# Substitutions in an antibody Fv modelled against urease subunit gamma

Target, urease subunit gamma: MHLSPQEKDKLLIVTAALLAERRLNRGLKLNHPEAVAWLSFLVLEGARDGKSVAELMQEGTTWLSRNQVMDGIPELVQEVQIEAVFPDGTKLVTLHDPIR

Starting Fv: VH: EVQLLESGGGLVQPGGSLRLSCAASGFTISDYYMSWVRQAPGKGLEWVSSIYNDGDSTYYADSVKGRFTISRDNSKNTLYLQMNSLRAEDTAVYYCARMAENPYGVPTYFDVWGQGTTVTVSS VL: QAVLTQPASLSASPGASASLTCTLRSGLNVGYYYIYWYQQKPGSPPQYLLRYLTDSDKQQGSGVPSRFSGSKDASANAGILLISGLQSEDEADYYCMILQINPRVFGGGTKLTVL

Predicted structure:
Amino acid sequence: MHLSPQEKDKLLIVTAALLAERRLNRGLKLNHPEAVAWLSFLVLEGARDGKSVAELMQEGTTWLSRNQVMDGIPELVQEVQIEAVFPDGTKLVTLHDPIR
Amino acid sequence: EVQLLESGGGLVQPGGSLRLSCAASGFTISDYYMSWVRQAPGKGLEWVSSIYNDGDSTYYADSVKGRFTISRDNSKNTLYLQMNSLRAEDTAVYYCARMAENPYGVPTYFDVWGQGTTVTVSS
Amino acid sequence: QAVLTQPASLSASPGASASLTCTLRSGLNVGYYYIYWYQQKPGSPPQYLLRYLTDSDKQQGSGVPSRFSGSKDASANAGILLISGLQSEDEADYYCMILQINPRVFGGGTKLTVL
Repeated sequence: MHLSPQEKDKLLIVTAALLAERRLNRGLKLNHPEAVAWLSFLVLEGARDGKSVAELMQEGTTWLSRNQVMDGIPELVQEVQIEAVFPDGTKLVTLHDPIR
Repeated sequence: EVQLLESGGGLVQPGGSLRLSCAASGFTISDYYMSWVRQAPGKGLEWVSSIYNDGDSTYYADSVKGRFTISRDNSKNTLYLQMNSLRAEDTAVYYCARMAENPYGVPTYFDVWGQGTTVTVSS
Repeated sequence: QAVLTQPASLSASPGASASLTCTLRSGLNVGYYYIYWYQQKPGSPPQYLLRYLTDSDKQQGSGVPSRFSGSKDASANAGILLISGLQSEDEADYYCMILQINPRVFGGGTKLTVL
């Protein structure tokens, strides 16, 4: 079975997010790709759980704190944009300044 | 000699409000992550809320979100917990706790605890 | 299902060893978590004892006697607090805790009685 480019990108996000989860549970700081993958993963899972775009954008500012990422990451990650599948269709979710 | 001293507990009716205070001495609270942890009578420990030392980022247990607000006054070296819409299940001893960082600079555990202040919500 | 499960009570004789367990619910793997342990004596706040991830990544709390140690039982998916050479002053409630991303989650506690 061949995966589409979009399916491959989602698998990479999930893989990186699982590593990020283990690092967060150990109290380690995330690097840039780990932070982006973790936030993206939480959007994808929240959409499948039936949360609205508005709910995800509001909650997303609480998912990572500055002390959970390496120095400079909050300023580098000003936006996270991800297309997510909701029960009523595919929508774009944009997290603005998600690491406070 | 690092100390935390809670105050402001008491008896309150369901739906009421109460403000807890935690006076810190021997250290500067704005340098540390601070938390509230509670313990219902005869029960175990439950994390309630944390406030981070940068930008005043705040976190809450699901059981208290929207009802409790953690804050601090750095000029008084004091942590606060504003508790609104109190319920019988909020009855507990409330501990103020300082968080300690692991070797990677992440606050993980509670190294200094206050004596606690008792909140009773009568039904 | 509770995130962390501890037996409600445990009794052991002075001079013996006590092994207190902290079992993670299915879906979590004890190998990926630091297990933090706290002691609480009657009328007092909790005190930090130690944390354990592996034998090469662990930390004893300040002033905590070396007879307190941590380990894990992977087959039971559990963290373990071992107290050797039990003394009457070790009679207390013991809580385990994990960091689950943001929340600090405690077990229900074990009351250790030294008879």

Every structure and every verdict on binding below came from computation, and none was measured in an experiment.

## Light-chain contacts with target Arg22, Asn25 and Arg26

Round 1 combined L:Tyr32Ile with L:Tyr33Phe and was predicted to be harmful. (H: and L: mark the binder's heavy and light chains, and each chain is numbered sequentially.) In the starting design, these CDR-L1 tyrosines lay against target Arg22 and Asn25, respectively, each forming a hydrogen bond with its partner. Neither replacement carries a hydroxyl, which may explain the decline, but the variant could not be placed reliably on the target. The starting design remained the parent, the best design so far and the basis for the next round.

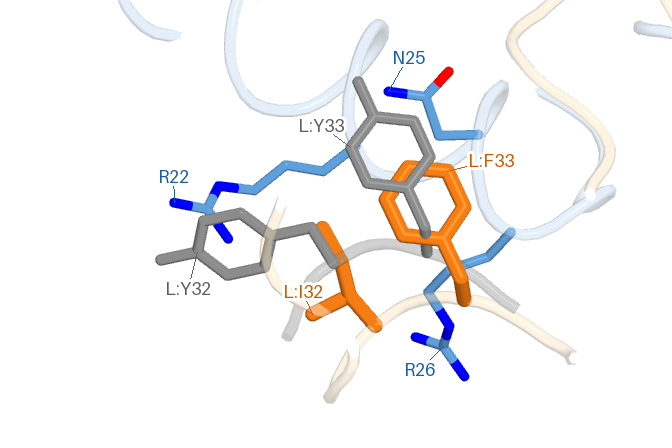
L:Tyr32Ile and L:Tyr33Phe beside target Arg22, Asn25 and Arg26, with old side chains in gray, new ones in orange and target residues in blue. In every panel, a dashed line is a polar contact in that particular model; the description keeps to bonds found in a majority of the models.

In round 2, L:Leu53Phe was predicted to be very helpful. The leucine in CDR-L2 had only grazed target Arg26, whereas the phenylalanine packed against it. An aromatic ring reaches farther than leucine and offers a flat face to arginine's long side chain and planar guanidinium group, a plausible source of the gain. This variant became the parent.

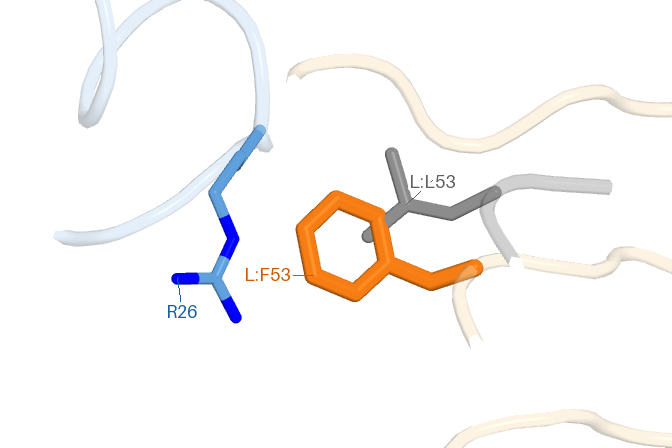
L:Leu53Phe beside target Arg26.

## Target Asn67 and the surface around Leu24 and Asn25

Round 3 introduced H:Pro107Leu, which was predicted to be harmful. Like the proline, the leucine in CDR-H3 rested against target Asn67. Its backbone and that of H:Gly105 also gained hydrogen bonds to that asparagine, and H:Val106 came into contact with target Leu28. These added contacts did not explain the result. Proline may have been useful for restricting the shape of the loop, and it was retained.

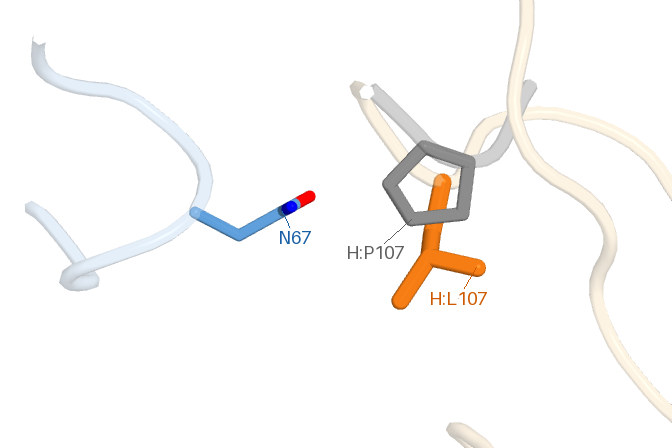
H:Pro107Leu next to target Asn67.

The pairing of L:Phe53Leu and L:Ile101Val in round 4 was predicted to be harmful and was not kept. Restoring leucine gave up most of the contact with target Arg26. In CDR-L3, valine preserved the isoleucine's packing against target Leu24 and Trp38 and its backbone hydrogen bond to target Asn25, while elsewhere H:Tyr59 gained contact with target Ser65. Loss of the ring seemed the likelier cause, although this round did not separate the substitutions.

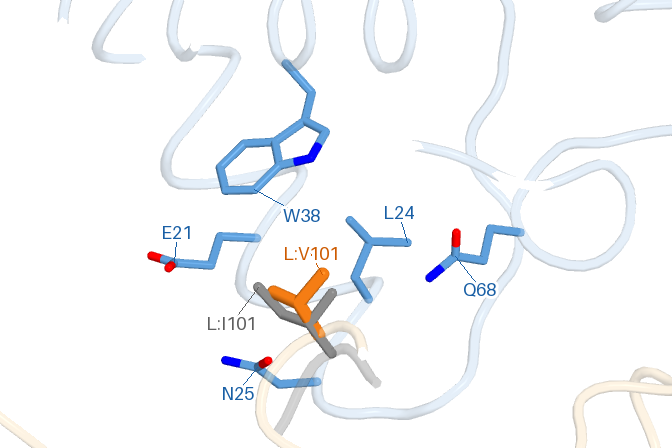
L:Ile101Val among target Glu21, Leu24, Asn25, Trp38 and Gln68.

Round 5 brought together H:Tyr52Phe and L:Tyr32Pro, a combination predicted to be very harmful. In CDR-H2, phenylalanine met target Asn67 as the tyrosine had. The proline still touched target Arg22, but the hydrogen bond was gone. That loss, or the constraint proline places on the CDR-L1 backbone, could have been responsible. The parent was unchanged.

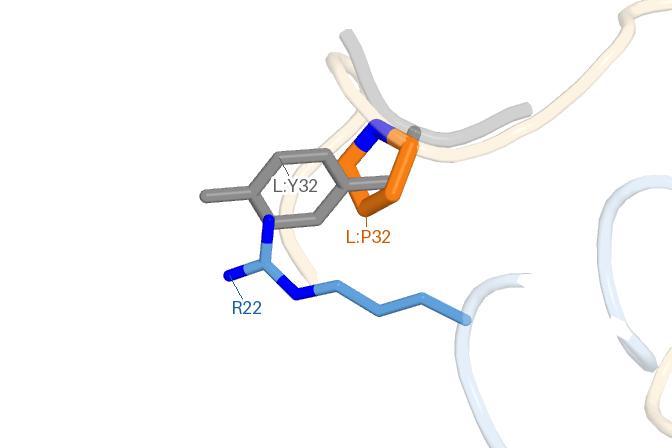
L:Tyr32Pro beside target Arg22.

Made alone in round 6, L:Tyr33Leu was predicted to be harmful. Leucine stayed in contact with target Asn25 but could not hydrogen-bond to it, and a new contact between H:Asp54 and target Arg66 did not make up the difference. The polar asparagine appeared to be better served by tyrosine, which supplies both a ring and a hydroxyl, and the tyrosine was kept.

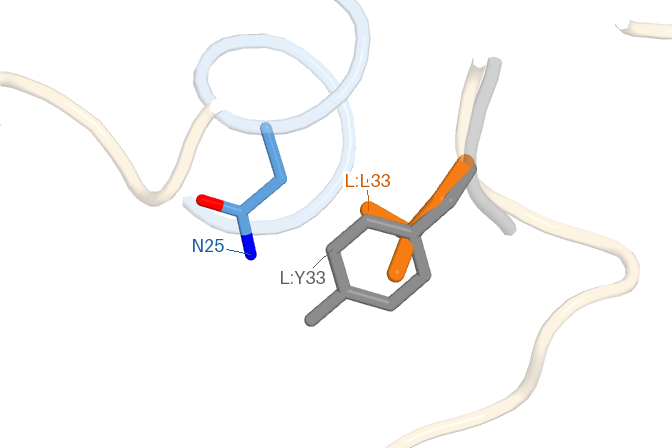
L:Tyr33Leu next to target Asn25.

For round 7, H:Tyr52Trp was joined with L:Tyr33Ala, and the effect was predicted to be very harmful. No dependable model of the complex emerged. Alanine removed the ring and hydroxyl that had engaged target Asn25, while tryptophan added bulk near target Asn67. Either could have unsettled the interface, and neither was carried forward.

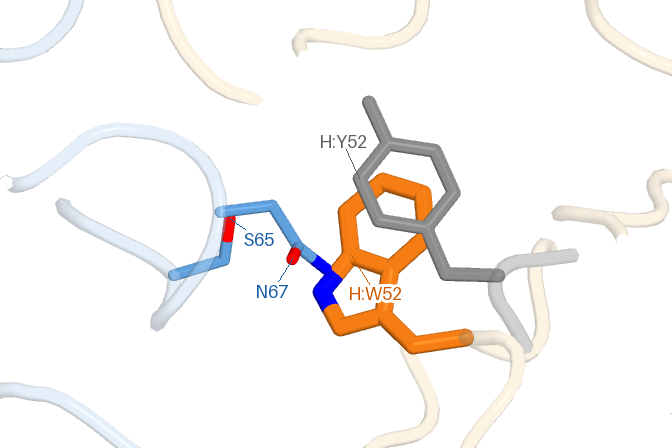
H:Tyr52Trp near target Ser65 and Asn67.

Round 8 paired H:Tyr33Ser with L:Ile101Val and was predicted to be helpful. The CDR-H1 tyrosine had leaned on target Asn67, which the small serine scarcely reached. Valine again maintained the contacts with target Leu24, Trp38 and Asn25. Meanwhile H:Asp54 gained hydrogen bonds to target Ser65 and the backbone of target Arg66, and also packed against that arginine. Removing the bulky ring may have let CDR-H2 settle closer to this polar stretch, although neither substitution was tested alone. Both passed into the new parent.

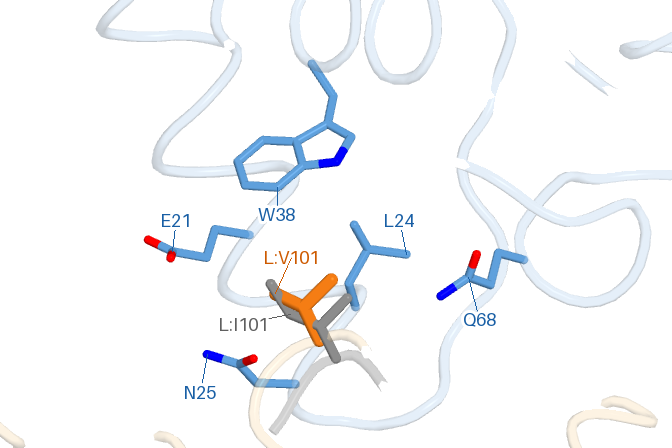
L:Ile101Val with target Glu21, Leu24, Asn25, Trp38 and Gln68.

## The target helix end and the loop at Gly27 and Leu28

H:Asn102Trp, in round 9, was predicted to be very harmful and was discarded. The CDR-H3 asparagine had formed a hydrogen bond to the backbone of target Gly27. A compact amide suits a close approach to exposed main chain, where a large indole may not fit. The variant's position on the target was too uncertain to confirm this.

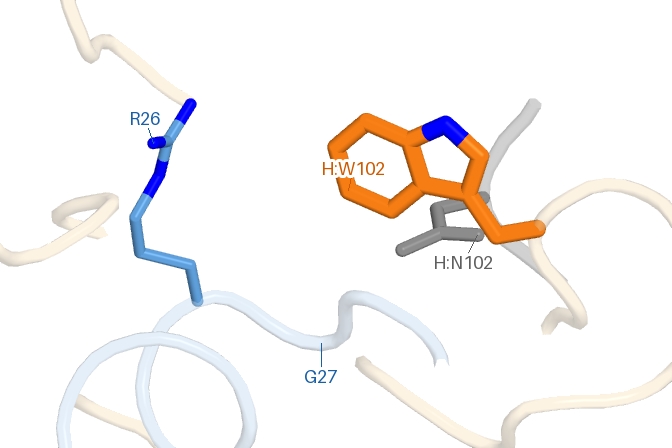
H:Asn102Trp near target Arg26 and Gly27, with the variant superimposed on the parent's pose.

In round 10, L:Phe53Gly and L:Leu99His were together predicted to be very harmful. In the parent, the phenylalanine lay against target Arg26 and the CDR-L3 leucine against target Asn25; the variant gave no trustworthy binding geometry. Glycine removed the packing side chain entirely, and histidine put a polar ring in place of an aliphatic group. Their shares of the decline were unresolved, and the parent stood.

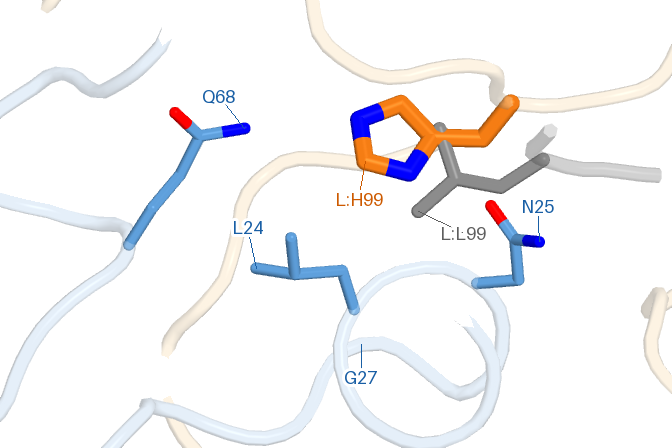
L:Leu99His among target Leu24, Asn25, Gly27 and Gln68.

Round 11 tested H:Tyr104Pro with L:Val101Tyr, which was also predicted to be very harmful. H:Tyr104 had covered target Leu28, and L:Val101 had fitted against target Leu24 and Trp38. Proline may have cost the first hydrophobic contact or bent CDR-H3, and tyrosine may have been too large for a site that accepted valine and isoleucine. The complex was not modelled confidently enough to tell, and both substitutions were dropped.

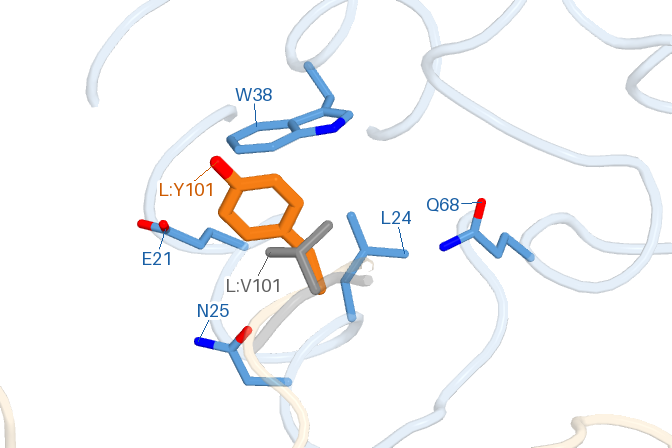
L:Val101Tyr among target Glu21, Leu24, Asn25, Trp38 and Gln68.

When L:Tyr34Asn accompanied L:Leu99Phe in round 12, the pair was predicted to be harmful. The asparagine traded the tyrosine's packing against target Arg26 for a hydrogen bond to that residue's backbone. The phenylalanine contacted target Gly27 where leucine had met target Asn25, and nearby L:Val101 lost touch with target Trp38. This suggested that the larger ring had displaced CDR-L3, though its effect was not isolated. The parent was retained.

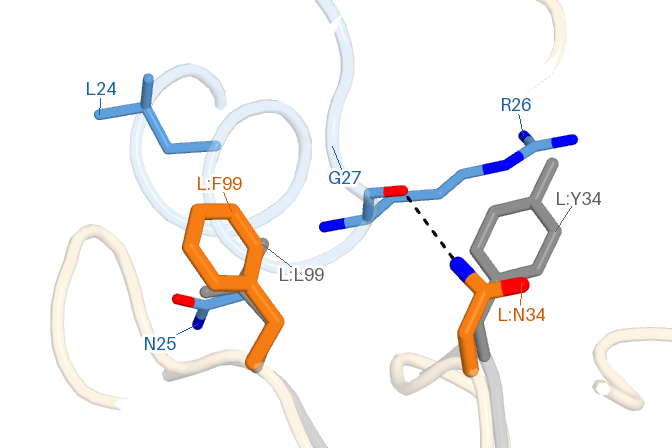
L:Leu99Phe and L:Tyr34Asn beside target Leu24, Asn25, Arg26 and Gly27.

Round 13 made L:Phe53Leu by itself, and the reversion was predicted to be very harmful. Close packing against target Arg26 dwindled to a marginal contact. The result mirrored round 2 in a different background and supported a direct role for the aromatic ring, which stayed in the parent.

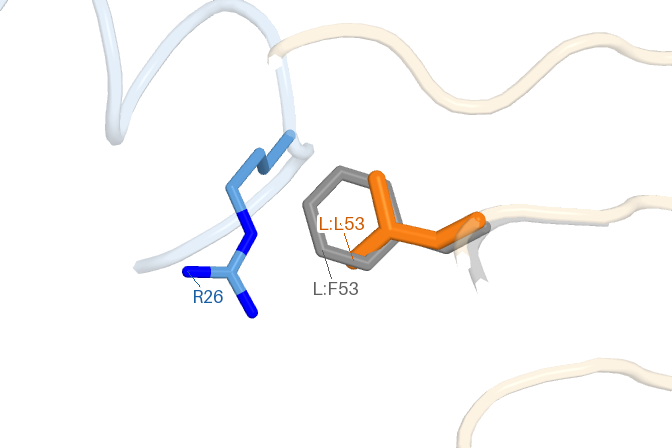
L:Phe53Leu beside target Arg26.

## Target segments Ser65 to Asn67 and Arg22 to Gly27

H:Ser33Thr and H:Asp54Trp, the substitutions of round 14, were predicted to be very harmful in combination. The parent's aspartate hydrogen-bonded to target Ser65 and to the backbones of target Arg66 and Asn67, while the serine only brushed target Asn67. Tryptophan cannot accept hydrogen bonds as a carboxylate does, so loss of this network was a reasonable explanation. However, the variant had no reliable placement, and a contribution from threonine could not be excluded. Neither change was kept.

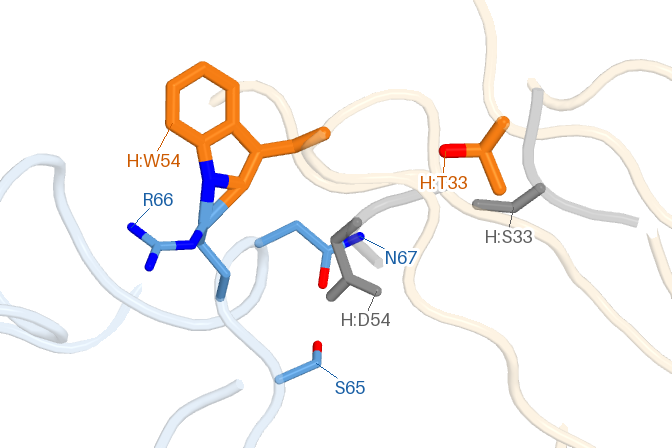
H:Asp54Trp and H:Ser33Thr near target Ser65, Arg66 and Asn67.

In round 15, L:Tyr32Lys was predicted to be harmful. Lysine still lay along target Arg22, but it lost the hydrogen bond and brought a positive charge close to the arginine's own. Repulsion probably added to the cost of removing the tyrosine, so the parent was left as it was.

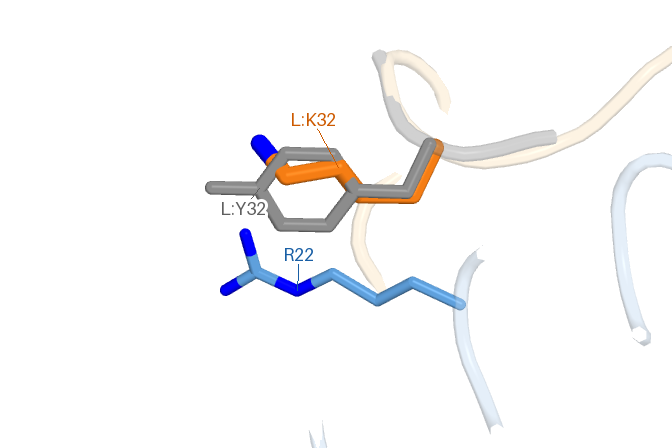
L:Tyr32Lys next to target Arg22.

Round 16 consisted of H:Thr108Asn, predicted to be very harmful. Both side chains made only glancing contact with target Gly27, so the contacts offered no explanation. The branched threonine, which was retained, may have helped to support the conformation of CDR-H3.

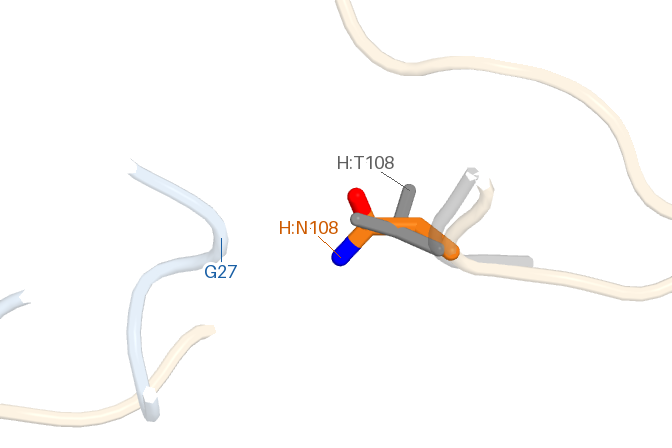
H:Thr108Asn near target Gly27.

Round 17 combined H:Tyr52Phe with L:Tyr34Asn and was predicted to be helpful. H:Tyr52 had only skimmed target Ser65 and Asn67, and phenylalanine kept a faint contact with the latter. L:Asn34 again replaced packing against target Arg26 with a hydrogen bond to its backbone. Each substitution had appeared in an unfavorable pair, which cast suspicion on their earlier partners, L:Tyr32Pro and L:Leu99Phe. The gain could not be assigned to either one, and both were carried forward.

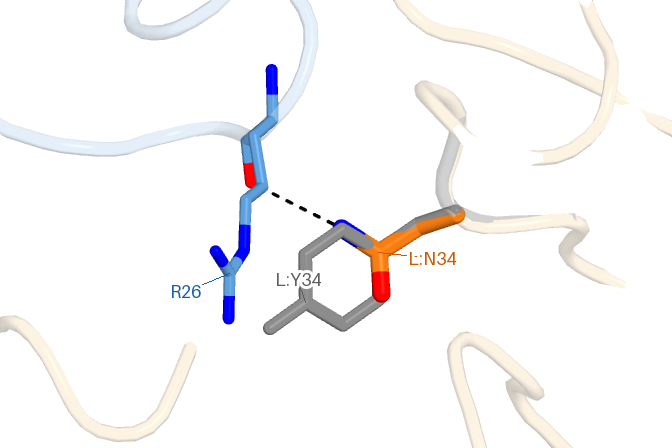
L:Tyr34Asn beside target Arg26.

## The whole interface

The round 17 variant ranked highest overall: VH: EVQLLESGGGLVQPGGSLRLSCAASGFTISDYSMSWVRQAPGKGLEWVSSIFNDGDSTYYADSVKGRFTISRDNSKNTLYLQMNSLRAEDTAVYYCARMAENPYGVPTYFDVWGQGTTVTVSS VL: QAVLTQPASLSASPGASASLTCTLRSGLNVGYYNIYWYQQKPGSPPQYLLRYFTDSDKQQGSGVPSRFSGSKDASANAGILLISGLQSEDEADYYCMILQVNPRVFGGGTKLTVL

It differed from the starting Fv by H:Tyr33Ser, H:Tyr52Phe, L:Tyr34Asn, L:Leu53Phe and L:Ile101Val. Together these were predicted to be very helpful, and the interface was modelled with confidence.

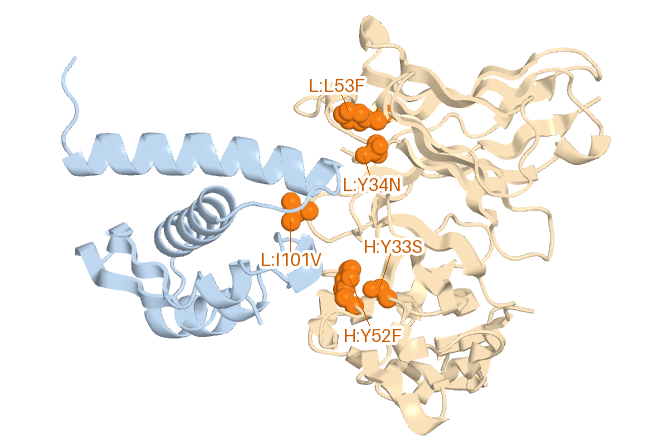
The final complex, with the target in pale blue, the binder in pale orange and side chains that differ from the start as orange spheres.

Along the target helix, the predictions favored aromatic side chains against the arginines and asparagine. The clearest case was L:Phe53 on target Arg26, a residue that in the final model also formed a salt bridge with L:Asp57 and a backbone hydrogen bond with L:Asn34. L:Tyr33 was preferred at target Asn25 and L:Tyr32 at target Arg22, although the latter pair ended with packing alone. The hydrophobic patch of target Leu24 and Trp38 suited a modest branched side chain such as L:Val101.

Where the target exposed its backbone, the models favored compact polar groups: H:Asn102 at target Gly27, and H:Asp54 along target Ser65 to Asn67, with the small H:Ser33 nearby. H:Tyr104, H:Val106 and H:Pro107 provided the surrounding packing, and H:Tyr59 and L:Asn102 hydrogen-bonded to target Gln68.

The predictions disfavored losing the ring at target Arg26, placing a positive charge beside target Arg22, and replacing H:Asn102 with a bulky residue. Larger side chains at H:Asp54, L:Leu99 and L:Val101 also fared poorly, though only paired substitutions tested them. H:Pro107 and H:Thr108 were better left in place, even when a replacement appeared to preserve or add contacts.